Mutating a minibinder against a clostridial HEPN protein

The target was a HEPN AbiU2-like domain-containing protein from Clostridia, or possibly one domain of it: MAIMKFNEQFYRNYNELYTMIKQCYCEVAILEAYIELQKDRPDLYNKVINISNQFVFLLQKDLELTLWKIYYDNDSKANTIPKFRNTVNDILRNCNCPDKQVKKQKGNRKTEETVKIMRRQFLAHTDMTRDDNRIEVSDMCELLDVMCKEFNCICEVVDDDQVIGISENEIGKQKYSCQMQLLSLYIQKQDS

The starting design was a 64-residue minibinder: MSDFDSDFDEELKKIQKEIISHALPSSSSEEKEELLEKFQEPYESNDQEGQRALFKYLLRNLKV

Here is the predicted structure of the unmutated complex.
Amino acid sequence: MAIMKFNEQFYRNYNELYTMIKQCYCEVAILEAYIELQKDRPDLYNKVINISNQFVFLLQKDLELTLWKIYYDNDSKANTIPKFRNTVNDILRNCNCPDKQVKKQKGNRKTEETVKIMRRQFLAHTDMTRDDNRIEVSDMCELLDVMCKEFNCICEVVDDDQVIGISENEIGKQKYSCQMQLLSLYIQKQDS
Amino acid sequence: MSDFDSDFDEELKKIQKEIISHALPSSSSEEKEELLEKFQEPYESNDQEGQRALFKYLLRNLKV
């Protein structure tokens, strides 16, 4: 079995993308928790309503920006999942293994609408803070799942112990921990 | 990598214990230990639906 060879920059790029994807899932988990908090425990949400609103807003914008950076940023120096895919596919062609090419993961009509809104926010408009351009957390999570699947497919083809995809278990642990930590902010510690 | 995961798991268990001890309605020590075990099982078994249900349960029952 032919083993592909990669340089240090490749492993740095992999690690950065891995970390950014995991951070996105953490942000999704926190935003999902605030949605449930607003719905089921508005008393807790409203204790510090201005902070809660600002934090939700900032997490929303950071999640949008991070999704843009890991996939849609055209900057020649950007580290993105498509560039990671293209790098691996180029190496496969040079090793005479063209039948192992990694394909772009297809979204659906809903994820395509999400991307359309993001392009308007990041490429074309100074009015990126308008509420009518709002993207739901669930829509961002669906797009993130497509990106993660593509990332994992690339890692699987690389077949290197240092290039491992992000498992559902790791995603679950990250999300659960973030949500438990959020709940811990509302407990009152007493000497008892 | 799994060695570092054990430190992460211990911090999560500490947080869950604090939630059970301080924020849920009054319960006996035995009930609290039973709840801690029930909160750990979905995490250890990778039961994501169970994890989500536990979060919602805690959220709804958290005492202010």

The site was largely helical. On the target, Tyr176, Met180, Leu183 and Ile187 formed a hydrophobic stretch, with Asn169 and Lys173 toward one end. Alongside lay Ala33, Leu37 and the charged Glu36, Asp40 and Arg41. All three binder helices made contact with the target.

All structures and binding changes here were computed from predicted interfaces, not measured. Each mutant was compared with the parent sequence, meaning the best design up to that point.

L12R+F55Y+L59F ranked far lower than the start. Binder Leu12 had rested on target Tyr176 and Met180, while Phe55 and Leu59 shared target Leu183. The mutant could not be placed reliably. Added charge or bulk may have spoiled this hydrophobic fit, but no single mutation could be blamed.

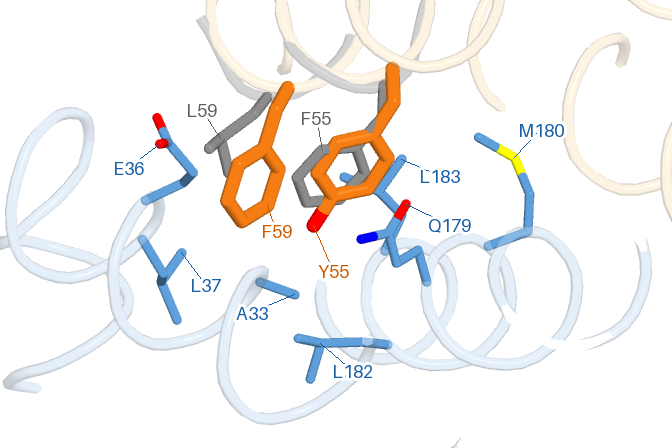
L59F and F55Y, with old side chains in gray, new ones in orange, and target residues including Leu37, Met180 and Leu183 in blue. Throughout, dashed lines are the polar contacts of just the one model drawn; the text goes by what most predictions agree on, which may be fewer bonds.

A23K was predicted to diminish binding. Binder Ala23, in the first helix, had only grazed target Ile187. A long, charged lysine may be unwelcome beside that nonpolar residue, though there was no dependable pose to confirm it.

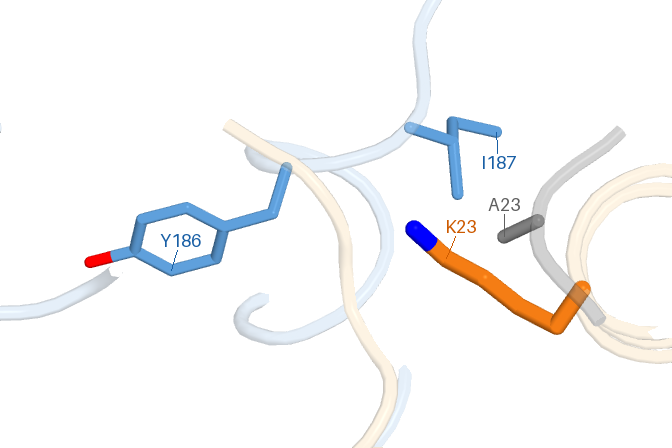
A23K laid onto the parent's pose, near target Tyr186 and Ile187.

With F55I+R60A, computed binding went down sharply. The mutations removed a ring lying against target Ala33, Met180 and Leu183, and an arginine that formed a salt bridge with target Asp40. Either loss could have mattered, and the mutant's placement was uncertain.

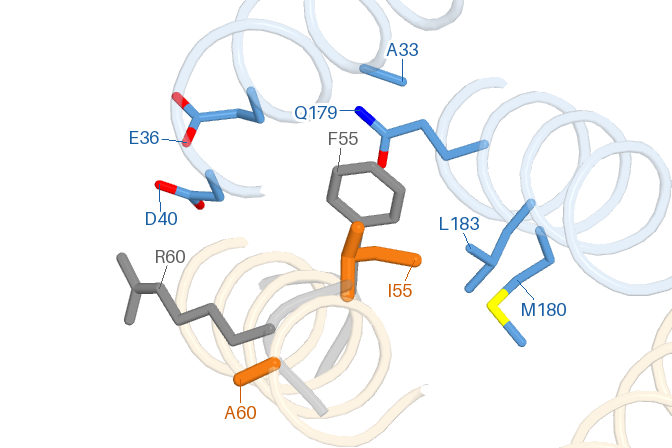
F55I and R60A with target Ala33, Asp40, Met180 and Leu183.

D5L+F8Y+F55E was expected to be a weaker binder. Binder Asp5 had made no lasting contact, and Phe8 had touched target Ser177. No clear pose emerged, but glutamate at 55 was a plausible culprit, since burying a charge among nonpolar side chains is costly.

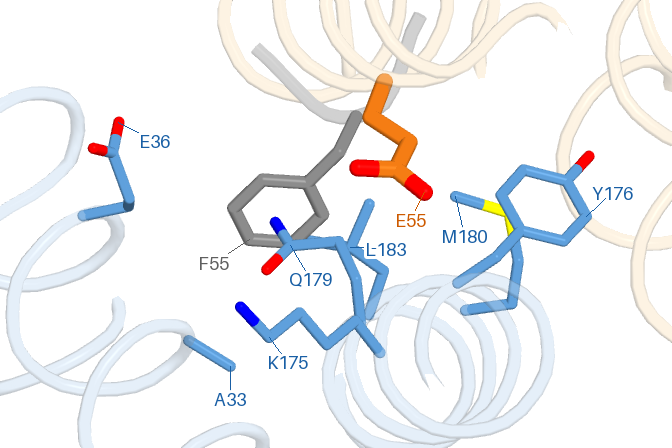
F55E among target Ala33, Glu36, Met180 and Leu183.

Predicted affinity decreased greatly for E18M+F39Y+L62N. Methionine could not keep binder Glu18's salt bridge to target Lys189. Binder Phe39 and Leu62 had made backbone hydrogen bonds to target Tyr176 and Arg41, which new side chains need not break. Without a trustworthy pose, the cause stayed open.

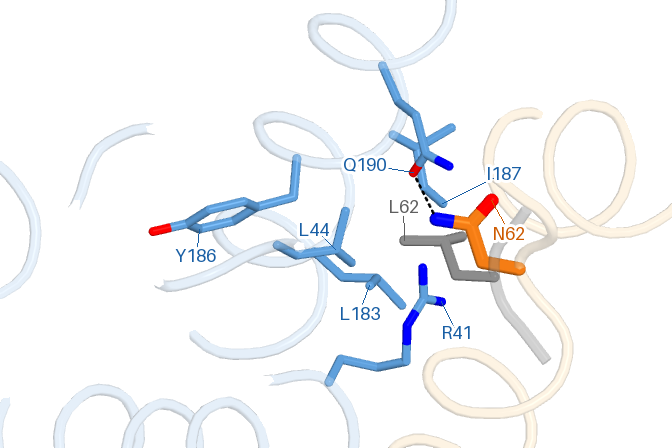
L62N near target Arg41, Leu183 and Ile187.

Q48G left computed binding about the same. Binder Gln48 had hydrogen-bonded to the backbone of target Glu168 and leaned on Gly172. Glycine did neither, but a salt bridge appeared between binder Arg52 and target Glu36, perhaps compensating. The mutation was not kept.

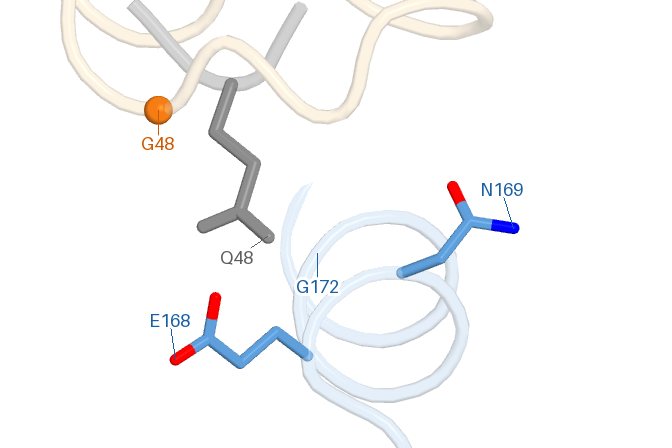
Q48G beside target Glu168, Asn169 and Gly172.

Y43M+N46S+L59V ranked about level with the parent sequence, which was still the starting design. Binder Met43 took over the tyrosine's contacts with target Lys173 and Tyr176, and Ser46 stayed against target Asn169. The shorter Val59 lost target Glu36 and Leu183 but held Leu37 and Arg41, suggesting that a smaller aliphatic side chain could serve there.

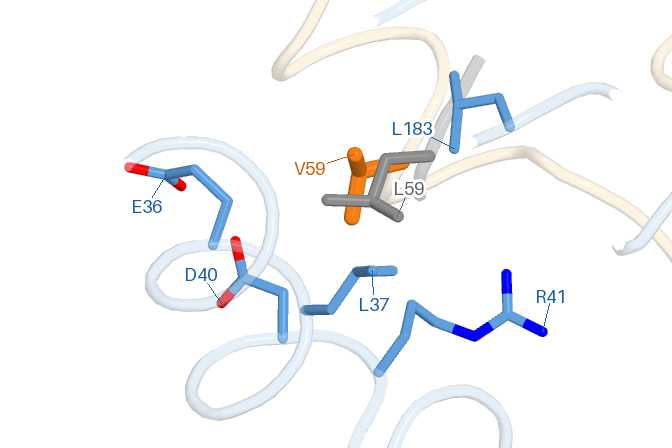
L59V with target Glu36, Leu37, Arg41 and Leu183.

Q16V+F39N+Q51M was predicted to boost binding and became the parent sequence. Binder position 16 exchanged a hydrogen bond to target Tyr176 for packing against Met180. Binder Met51 lay across target Gly172 as well as Tyr176, while Asn39 only brushed that tyrosine, without the earlier backbone hydrogen bond. Replacing two polar glutamines probably suited this greasy surface, though no mutation was tested alone.

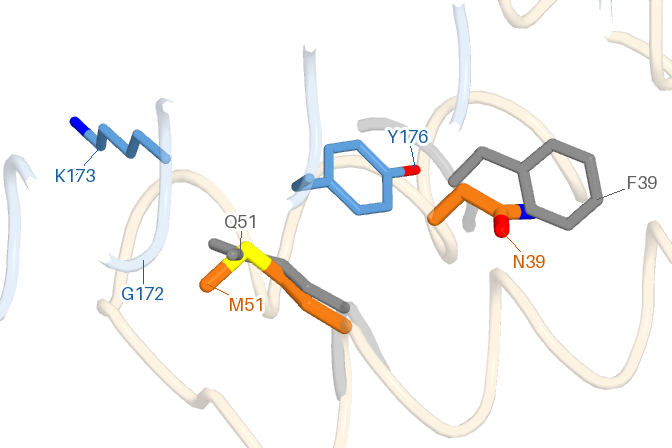
Q51M and F39N around target Gly172, Lys173 and Tyr176.

L12D+M51E+R60K sent computed binding far down. Binder Leu12 and Met51 had both covered target Tyr176, so two carboxylates there were likely unfavorable. Lysine at 60 at least preserved the positive charge that had paired with target Asp40. The new contacts could not be assigned with confidence.

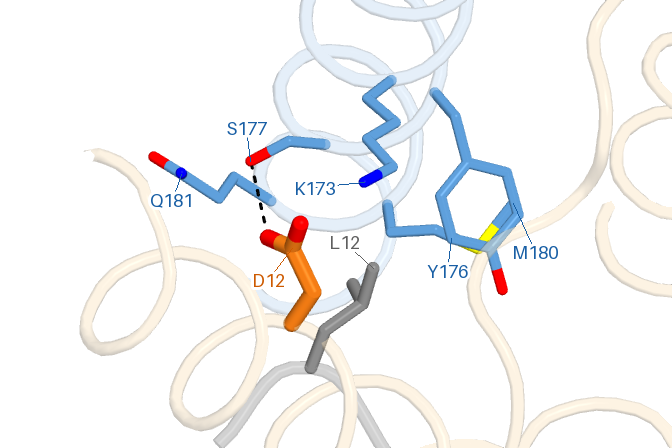
L12D facing target Tyr176, Ser177 and Met180.

L58H+L59E ranked much lower. Binder Leu58 had sat on target Met180, and Leu59 among target Glu36, Leu37, Arg41 and Leu183. The pose became unreliable, plausibly because polar groups replaced hydrophobic packing and brought a negative charge near target Glu36.

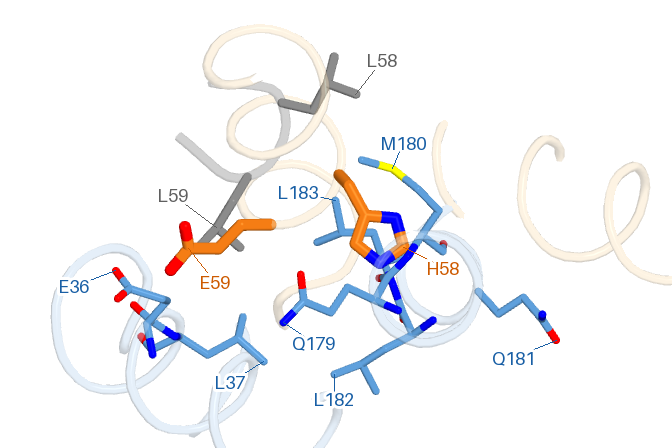
L59E and L58H laid onto the parent's pose, with target Glu36, Leu37, Met180 and Leu183.

H22F+Y43H+L58W was expected to be a much weaker binder. Binder His22 had touched target Ile187 and hydrogen-bonded to the backbone of Gln188, a bond phenylalanine's side chain cannot make. Histidine at 43 may have covered target Lys173 and Tyr176 less well, and tryptophan at 58 may have crowded Met180. No convincing pose settled the matter.

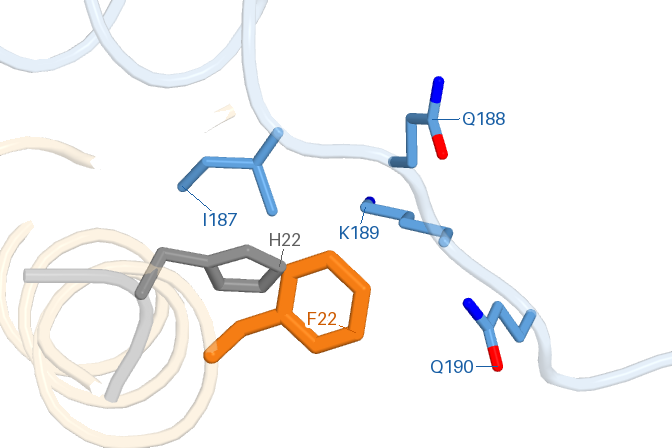
H22F next to target Ile187, Gln188 and Lys189.

For H22A+R52N+L59Q, predicted affinity decreased steeply. Binder Arg52 had no persistent contact in the parent, so suspicion fell on losing His22's interactions and on putting a polar amide beside target Leu37 and Leu183. This mutant also lacked a well-defined placement.

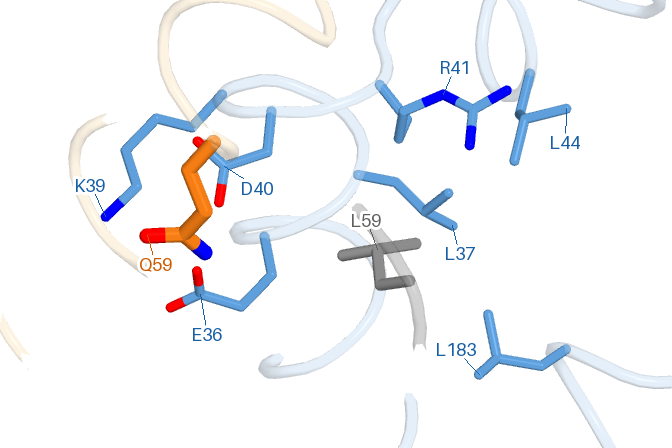
L59Q laid onto the parent's pose, near target Leu37, Arg41 and Leu183.

F55I+V64G made little difference to computed binding and was set aside. Binder Ile55 gave up target Ala33, Glu36 and Leu183, kept Gln179, and reached Tyr176 and Met180. The binder's terminal residue made only glancing contact either way. This tolerance of isoleucine hinted that R60A had hurt the earlier F55I+R60A mutant, although the parent had since changed.

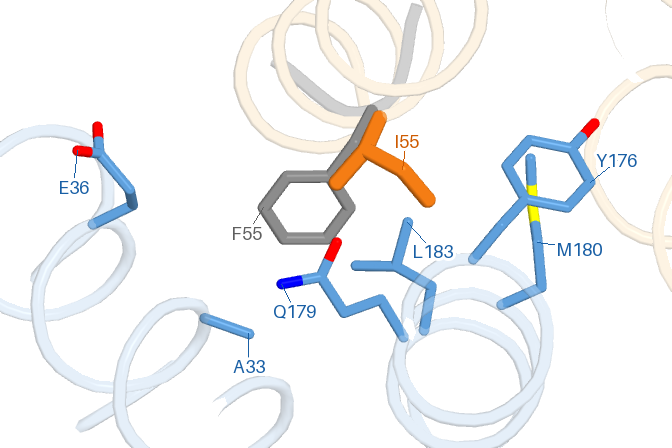
F55I with target Tyr176, Gln179, Met180 and Leu183.

N46G ranked higher and was carried forward. Binder Asn46, in the loop between the second and third helices, had rested on target Asn169, which glycine hardly touched. Elsewhere, binder Val16 and Leu54 gained contact with target Tyr176, and binder Glu44 made a backbone hydrogen bond to target Asn169. Glycine's backbone freedom may have let the helices settle more closely.

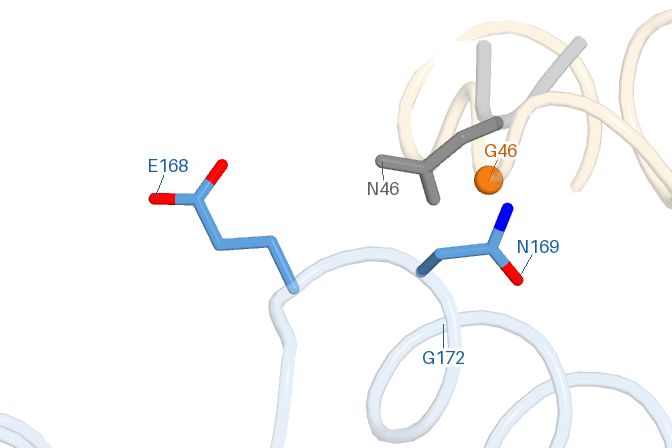
N46G beside target Glu168, Asn169 and Gly172.

With E44R+K56L, predicted affinity increased, and both mutations joined the parent sequence. Binder Arg44 lost the backbone bond to target Asn169 and only skimmed that residue and Lys173. Binder Leu56 still met target Glu36, without lysine's salt bridge. Target Tyr176 gained a hydrogen bond from binder Asn39 but lost contact with Leu12 and Val16. These exchanges did not clearly explain the gain.

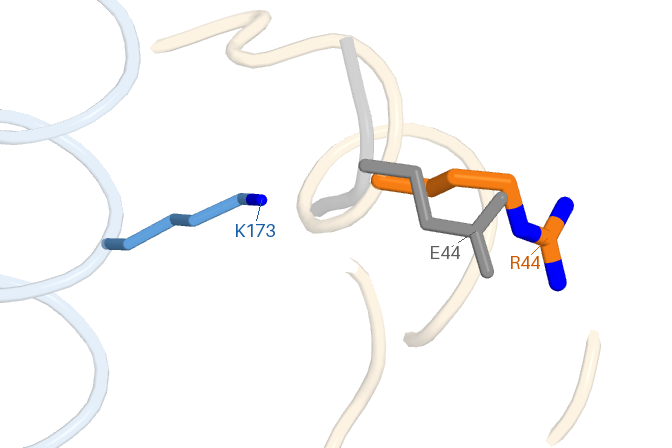
E44R near target Lys173.

E18L+S45N ranked about the same and was not adopted. Binder position 18 moved from target Lys189 to Ile187, a natural partner for leucine, while position 45 stayed at the fringe of target Asn169. Binder Leu12 regained target Tyr176, but His22 lost its bond to target Gln188.

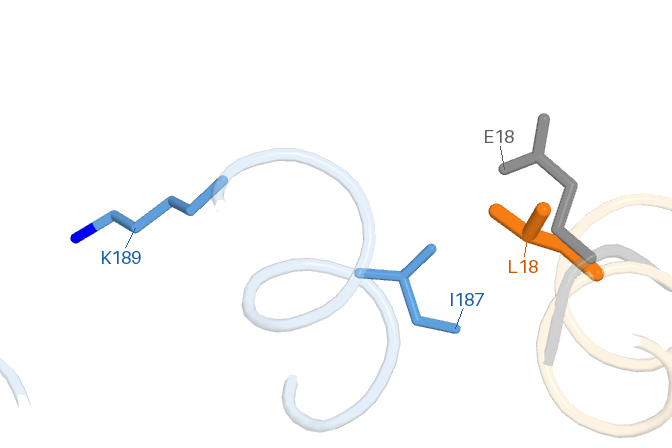
E18L from the double mutant, with target Ile187 and Lys189.

E18L alone left predicted affinity essentially unchanged, so the parent stood. The leucine again found target Ile187, with the same changes at binder Leu12 and His22, and Val16 slipped off target Met180. Gains and losses appeared to cancel.

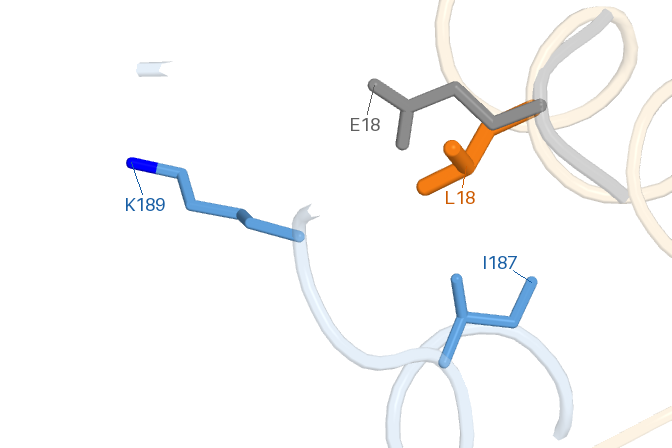
E18L on its own, with target Ile187 and Lys189.

For P42A+S45N+Q48G, computed binding went up, and all three were kept. Binder position 42 had no stable target contact before or after, Asn45 remained marginal, and Gly48 gave up target Glu168 and Gly172. Binder Leu12 and Val16 now met target Tyr176 and Glu18 reached target Ile187, although His22 lost its hydrogen bond. The benefit was probably indirect and could not be assigned to one mutation.

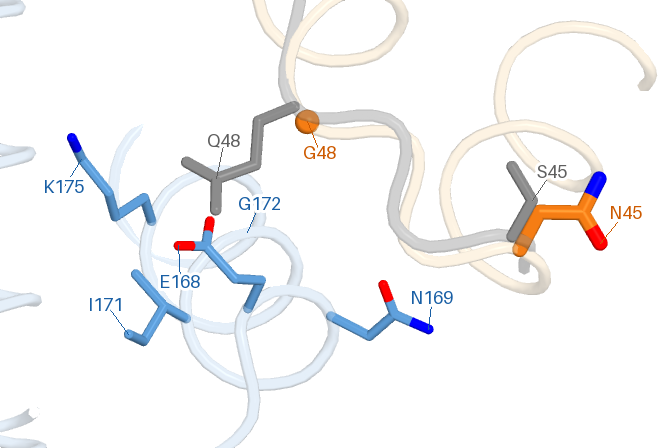
Q48G and S45N near target Glu168, Asn169 and Gly172.

The best design carried Q16V+F39N+P42A+E44R+S45N+N46G+Q48G+Q51M+K56L. It ranked far higher than the start and had a confident predicted interface: MSDFDSDFDEELKKIVKEIISHALPSSSSEEKEELLEKNQEAYRNGDGEGMRALFLYLLRNLKV

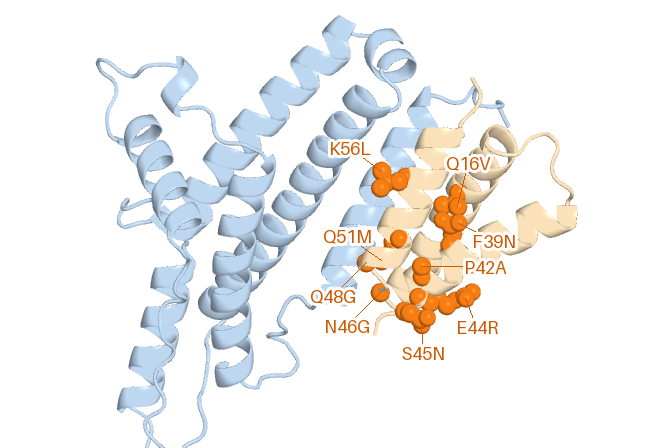
The final complex, with the target in pale blue, the binder in pale orange, and side chains that differ from the start as orange spheres.

The predictions favored hydrophobic cover over target Tyr176, Met180 and Leu183. The binder supplied it through Leu12, Ile15, Val16 and Ile19 in the first helix, Tyr43 in the second, and Met51, Phe55, Leu58 and Leu59 in the third, with His22 and Leu62 extending it to target Ile187. Methionine at 43, isoleucine at 55 and valine at 59 were each tolerated in one combination, suggesting that a nonpolar side chain of fitting size mattered more than its identity.

Around that core, the favored design paired binder Arg52 and Arg60 with target Glu36 and Asp40, hydrogen-bonded Asn39 to target Tyr176, and offered the backbone at 59 and 62 to target Arg41. Glycine at binder position 46 was the only mutation predicted to help on its own. Although the evidence came from combined mutations, the predictions argued against charge at binder positions 12, 51 and 55, and against polar or bulky aromatic residues at 58 and 59. Lysine at 23 was disfavored even alone.